The target was 7,8-dihydroneopterin aldolase from a Patescibacteria bacterium.

Target sequence: MTKIMMSQDIKLTKIFIKDLTLDCKIGVTEIERREKQPVLINIILWANVKLAGKTDDIEQTVNYEDVYLQIIKFAEKNSFHLLERLAEEIAKICLTKQVVEKVEVRVEKPKALKLAASAGVEIIRTKK

Starting minibinder sequence: HHHPNESPEERARRLRREEIERYYNAQLAWRARFMRIVIRYIEARERRGGGNAEEELRILRPSLGRSIRKYVELIEERRRALAAV

Co-folded model of the target and the binder:
Amino acid sequence: MTKIMMSQDIKLTKIFIKDLTLDCKIGVTEIERREKQPVLINIILWANVKLAGKTDDIEQTVNYEDVYLQIIKFAEKNSFHLLERLAEEIAKICLTKQVVEKVEVRVEKPKALKLAASAGVEIIRTKK
Amino acid sequence: HHHPNESPEERARRLRREEIERYYNAQLAWRARFMRIVIRYIEARERRGGGNAEEELRILRPSLGRSIRKYVELIEERRRALAAV
């Protein structure tokens, strides 16, 4: 009983990817549909340490440059109405990595009016 | 009452100017942050090379260029908006 419980524990390591910026079309106004805006992206990944520590293999860790490349390539080909949609696609990219079990994505765009400091969403997703 | 010698009209102009400055300074700050991060990343990738560097740079260099132009445009837009107060 006790051995089975301990063998089922998974230790996850948090990896922070802070202050990624993306220039993309985001929003619903005519200007937002035509012009790219800088958005700020912050990501927390929960990675399976067992896989990474076993081999000391860089391929089994998250290379944030590869994640960023995939994000900018995706944004180059697409536009978005909602920050939520952009956050979902970023989360999907992160979860394609074998060692990543959970991701938190925060996306913010600049304050457009005096009524709000910024607009943003934060989502949490797990591997299915 | 922060400016006791200020007329109602002077107060209105001051508040409009402050609002314009807050808006444009925030927009400029976001763009500057973007440019600083992208510039550092481009420089690092140019030094290191390898892998997907040219594919990344093909996307990032034009993106930086657009951001620089927008930054300059925002400075001029702010100047015009303040002059109109």

All structures and binding effects described here were computed rather than measured.

The first design, with the starting binder as the reference, mutated W to I at position 30, V to H at 38, I to D at 59 and R to F at 66. With these mutations, predicted binding weakened, and no reliable pose emerged. In the reference, the binder's W30 lay against target L40, E108, K109 and P110, its I59 against target I72, K73 and E76, and its R66 formed a salt bridge with target D23. Shrinking a ring, charging a hydrophobic contact and removing an ion pair could each have hurt.

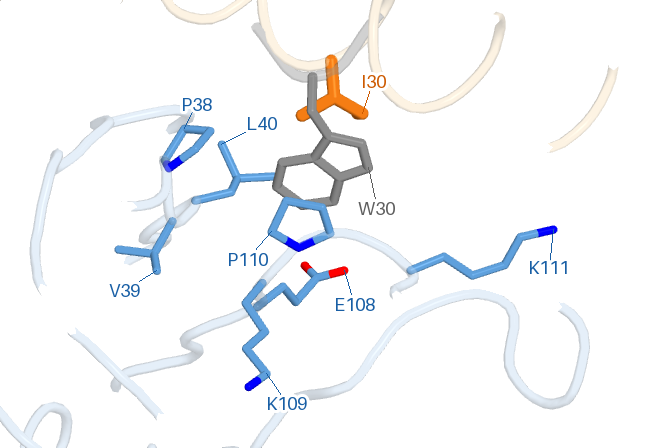
W to I at binder position 30, overlaid on the reference pose near target L40 and P110, with the old side chain gray, the new one orange and target residues blue. Throughout, dashed lines are the polar contacts of just the one model drawn; some don't hold up in repeat predictions, and the text doesn't count them.

The second design changed W to F at position 30, R to W at 33 and I to Y at 37. What this produced was weaker predicted binding, with the binder's placement uncertain. All three sat on its first helix, where R33 had paired with target D19 and I37 had touched target D19 and T21. Tryptophan could not supply that salt bridge, and tyrosine may have been too bulky.

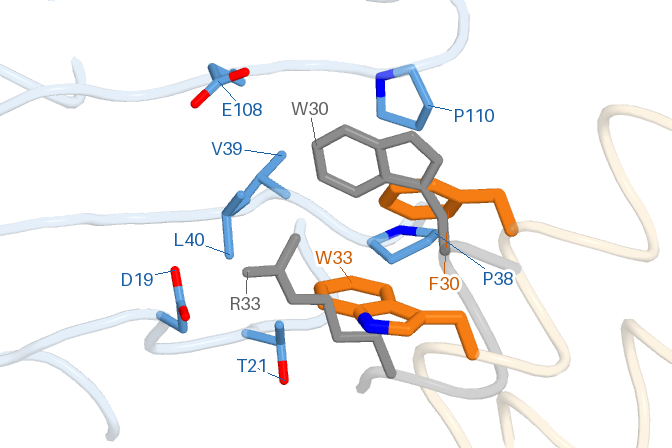
W to F at position 30 and R to W at 33, near target D19, L40 and E108.

After R to E at position 45, L to K at 60 and R to K at 66, predicted affinity decreased, and the model settled on no pose. The binder's R45 had rested against target E65, so glutamate may have been repelled there. Lysine at 60 brought a charge to what had been a hydrophobic contact with target I72.

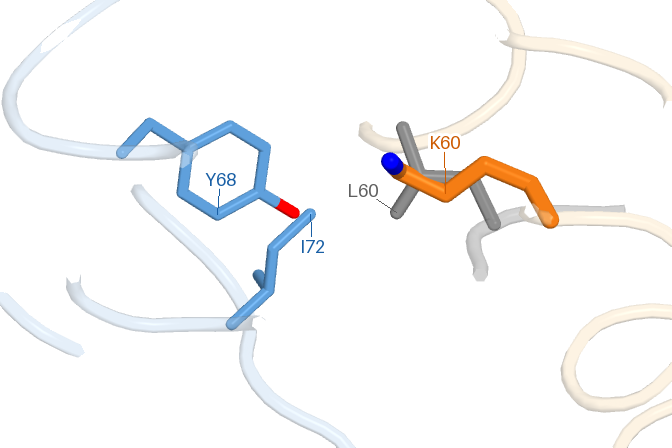
L to K at position 60, overlaid on the reference pose beside target Y68 and I72.

Next came E to P at position 19, W to Y at 30, R to D at 31 and I to V at 37. The predicted effect on target engagement was a reduction, without a trustworthy complex. Proline may have disturbed the first helix where it met target K114, and aspartate was probably too short and polar to replace arginine against target P38.

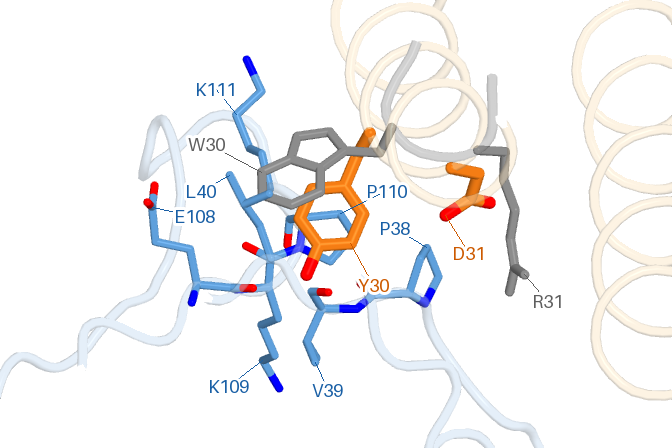
W to Y at position 30 and R to D at 31, overlaid on the reference pose near target P38, L40 and P110.

Swapping R to E at position 66 alone left a weaker predicted binder with no dependable pose. The arginine, on the second helix, lay near both target D23 and K36. Although glutamate might have suited the lysine, the result suggested that pairing with the aspartate mattered more.

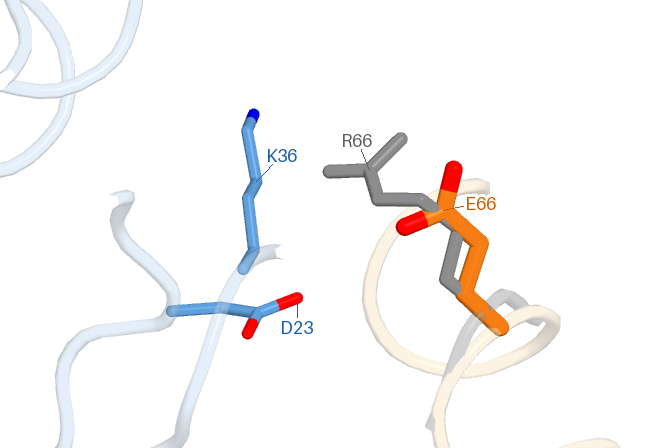
R to E at position 66, overlaid on the reference pose with target D23 and K36.

With only W to F at position 30, modelled binding weakened and the docking was unresolved. Phenylalanine kept an aromatic ring but offered less surface to the target patch around L40 and P110, which may have been too little in this background.

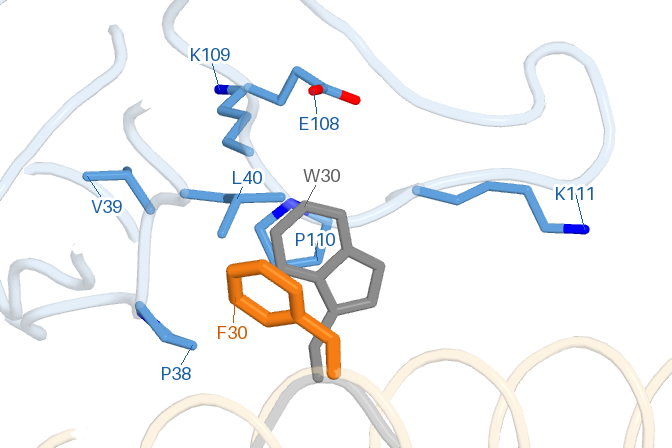
W to F at position 30, overlaid on the reference pose near target L40, E108, K109 and P110.

Mutating A to G at position 26 produced weaker predicted binding and no clear pose. The alanine had made no consistent contact with the target, so contacts did not explain this. Glycine's flexibility may have loosened the first helix.

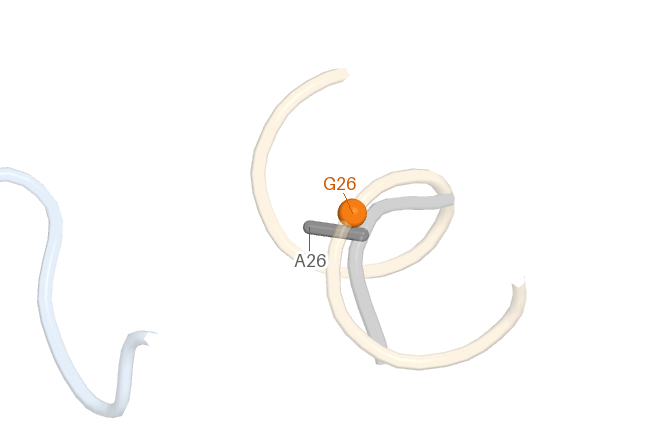
A to G at position 26, overlaid on the reference pose, with no target residue near enough to draw.

Following V to F at position 38, Y to G at 41, E to L at 56 and R to K at 66, computed affinity decreased, again without a reliable placement. Glycine removed the binder side chain that had met target Y68, while phenylalanine added bulk where valine had only grazed target T21. Lysine kept the positive charge near target D23, but with less reach.

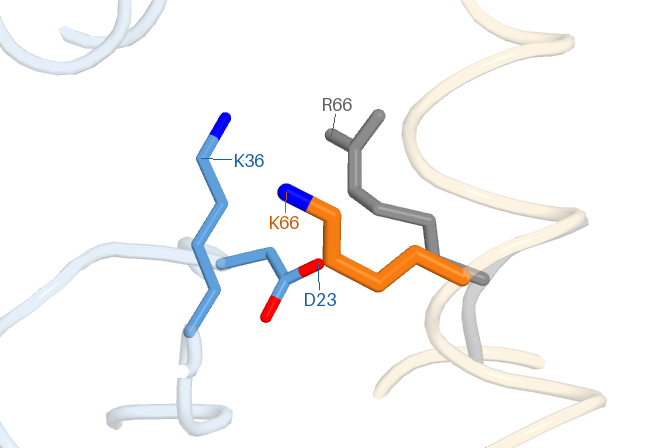
R to K at position 66, overlaid on the reference pose near target D23 and K36.

The ninth design changed I to K at position 59. Predicted engagement was reduced, and the pose was uncertain. Lysine might have paired with target E76, but it also faced target K73 and gave up isoleucine's branched surface against target I72. Like the earlier aspartate, it suggested that charge was a poor fit here.

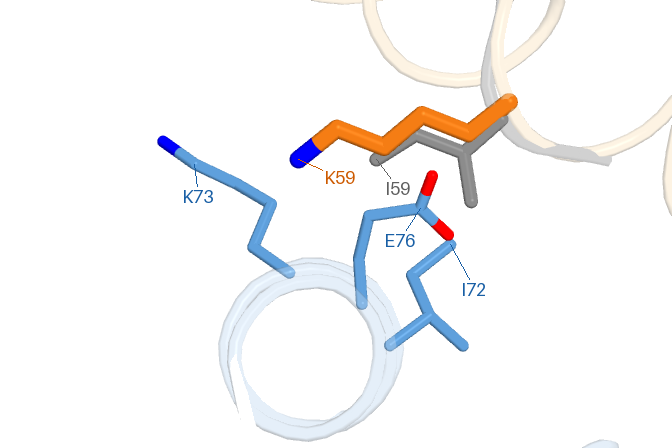
I to K at position 59, overlaid on the reference pose with target I72, K73 and E76.

Swapping in W to F at position 30, R to Y at 31 and E to L at 56 gave a far stronger predicted binder, which became the reference. Its F30 kept the tryptophan's partners and added target P38 and S118, while its Y31 lay against target P38 and P110, prolines whose rings suit aromatic neighbors. On the second helix, L56 touched target E65 and Y68 as well as L69. This broader packing apparently outweighed losing the hydrogen bond from binder Q27 to the backbone of target K111, and some packing on target K73. No single mutation could be credited, but since F30 alone had fared worse, its effect evidently depended on its company.

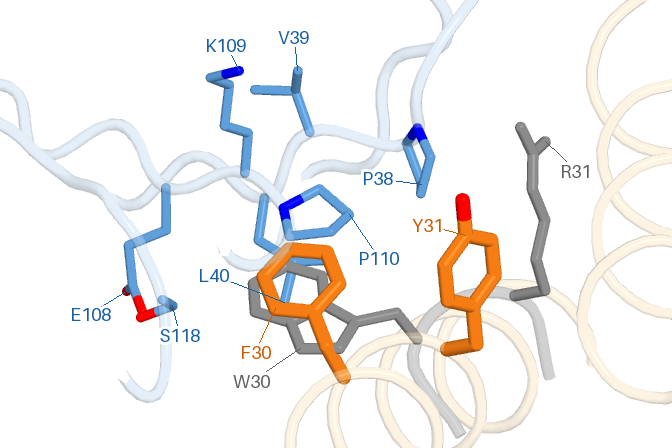
W to F at position 30 and R to Y at 31, with target P38, L40, P110 and S118.

With Y to N at position 41, predicted binding improved, and the mutation was carried forward. In the reference, the tyrosine had hydrogen bonded to target E65. Asparagine bonded instead to the backbone of target D19, on a strand, although the salt bridge between binder R33 and that aspartate disappeared. A short amide seemed well suited to reaching the strand's backbone.

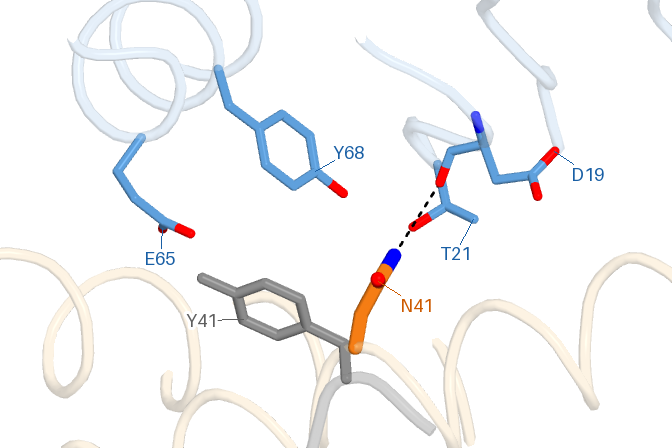
Y to N at position 41, among target D19, T21, E65 and Y68.

The next design combined L to I at position 56, I to K at 59 and S to P at 63. The result was far weaker predicted binding and no credible pose. Isoleucine reshaped the contact with target Y68 and L69, and lysine again put a charge against target I72. Proline removed the serine's hydrogen bond to target D23 and may have kinked the second helix.

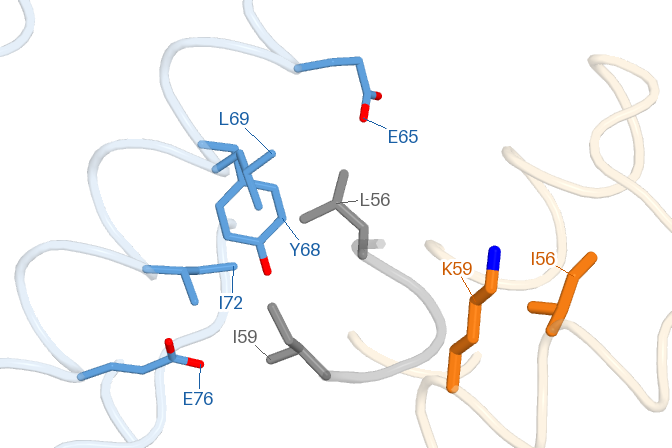
L to I at position 56 and I to K at 59, overlaid on the reference pose near target Y68, L69 and I72.

Upon F to L at position 34, V to I at 38 and R to K at 48, expected affinity decreased. The binder's L34 still touched target T21 and P38 but no longer L40, and its F30 lost target P38. Isoleucine at 38 kept the contact with target T21, and lysine at 48 kept the salt bridge to target E65 but not the packing. These conservative mutations seemed to thin the interface.

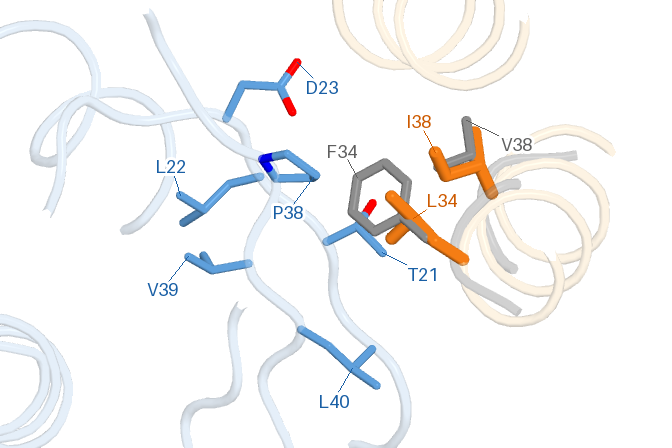
F to L at position 34 and V to I at 38, near target T21, P38 and L40.

Another design changed E to D at position 19, A to G at 26, I to A at 37 and N to H at 52. Predicted engagement improved, and all four entered the reference. Where the asparagine had touched only target L69, the larger H52 also met target E65 and D66. The binder's A37 kept only target D19, but its F34 gained target L22 and V39 and its N41 bonded to target T21, perhaps because the smaller residue let the helix settle closer. Binder D19 and G26 only brushed target K114 and A117, respectively. The gain belonged to the set, as G26 alone had been unfavorable in the starting binder.

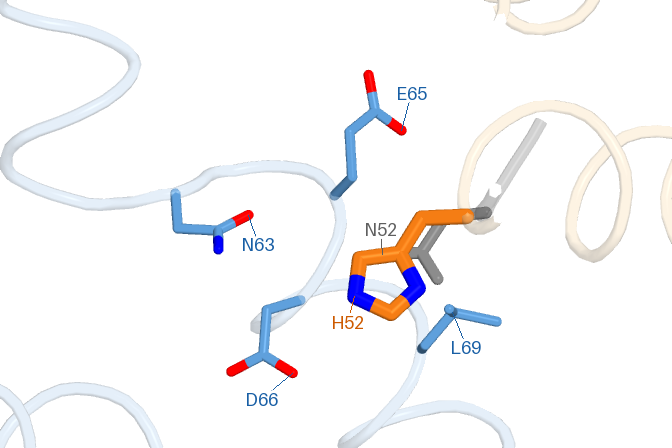
N to H at position 52, with target N63, E65, D66 and L69.

Introducing D to A at position 19, L to F at 56 and L to T at 60 left a weaker predicted binder. Alanine lost the faint contact with target K114, and threonine, like the leucine, made only glancing contacts. The binder's F56 met target Y68 and I72 but gave up E65 and L69. Its H52 lost target E65 and D66, and its R48 lost a salt bridge to target E59, suggesting a shift that new contacts elsewhere did not offset.

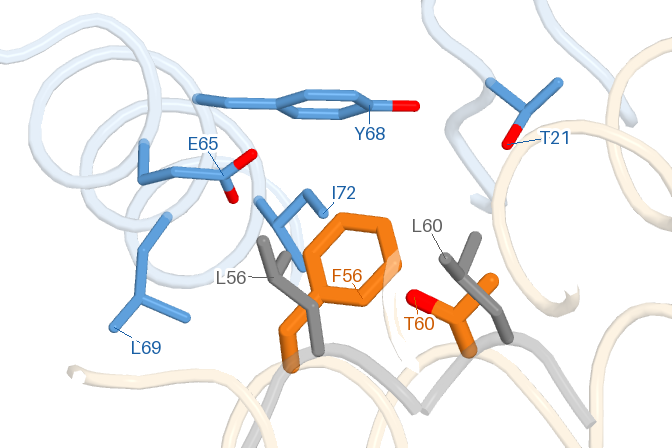
L to F at position 56 and L to T at 60, near target Y68, L69 and I72.

With G to P at position 51, predicted binding held about steady, and the reference was unchanged. Neither residue made a lasting contact with the target, and proline is often tolerated near the start of a helix.

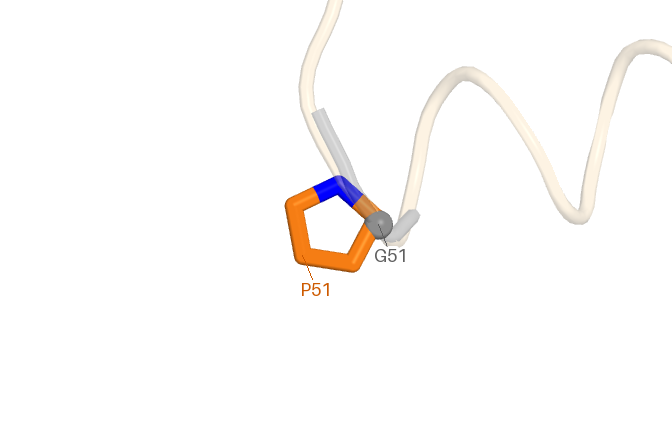
G to P at position 51, with no target residue near enough to draw.

The best design overall carried D19, G26, F30, Y31, A37, N41, H52 and L56. It was predicted to bind far better than the starting binder, through a confidently modelled interface.

Final sequence: HHHPNESPEERARRLRREDIERYYNGQLAFYARFMRAVIRNIEARERRGGGHAEELLRILRPSLGRSIRKYVELIEERRRALAAV

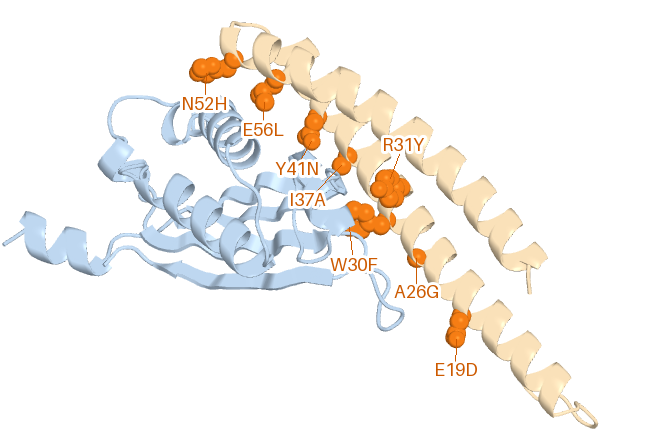
The final complex, with the target pale blue, the binder pale orange and side chains that differ from the start as orange spheres.

For this target, the predictions favored aromatic rings at binder positions 30, 31 and 34, covering the surface around target P38, L40 and P110. Asparagine was preferred to tyrosine at 41, where it finally hydrogen bonded to the target's D19 backbone, T21 and Y68. Against the target helix spanning E65 to I72, the favored combination was histidine at 52, leucine at 56 and isoleucine at 59. Around this packing, binder arginines 33, 40, 45, 48 and 66 paired with target E108, D19, E65, E59 and D23, respectively, and binder S63 also bonded to D23.

The predictions argued most directly against lysine at 59 and glutamate at 66. They disfavored, only within combinations, leucine at 34, phenylalanine at 56 and proline at 63. F30 and G26 were unfavorable alone yet belonged to the best design, so they are best kept with the mutations that accompanied them.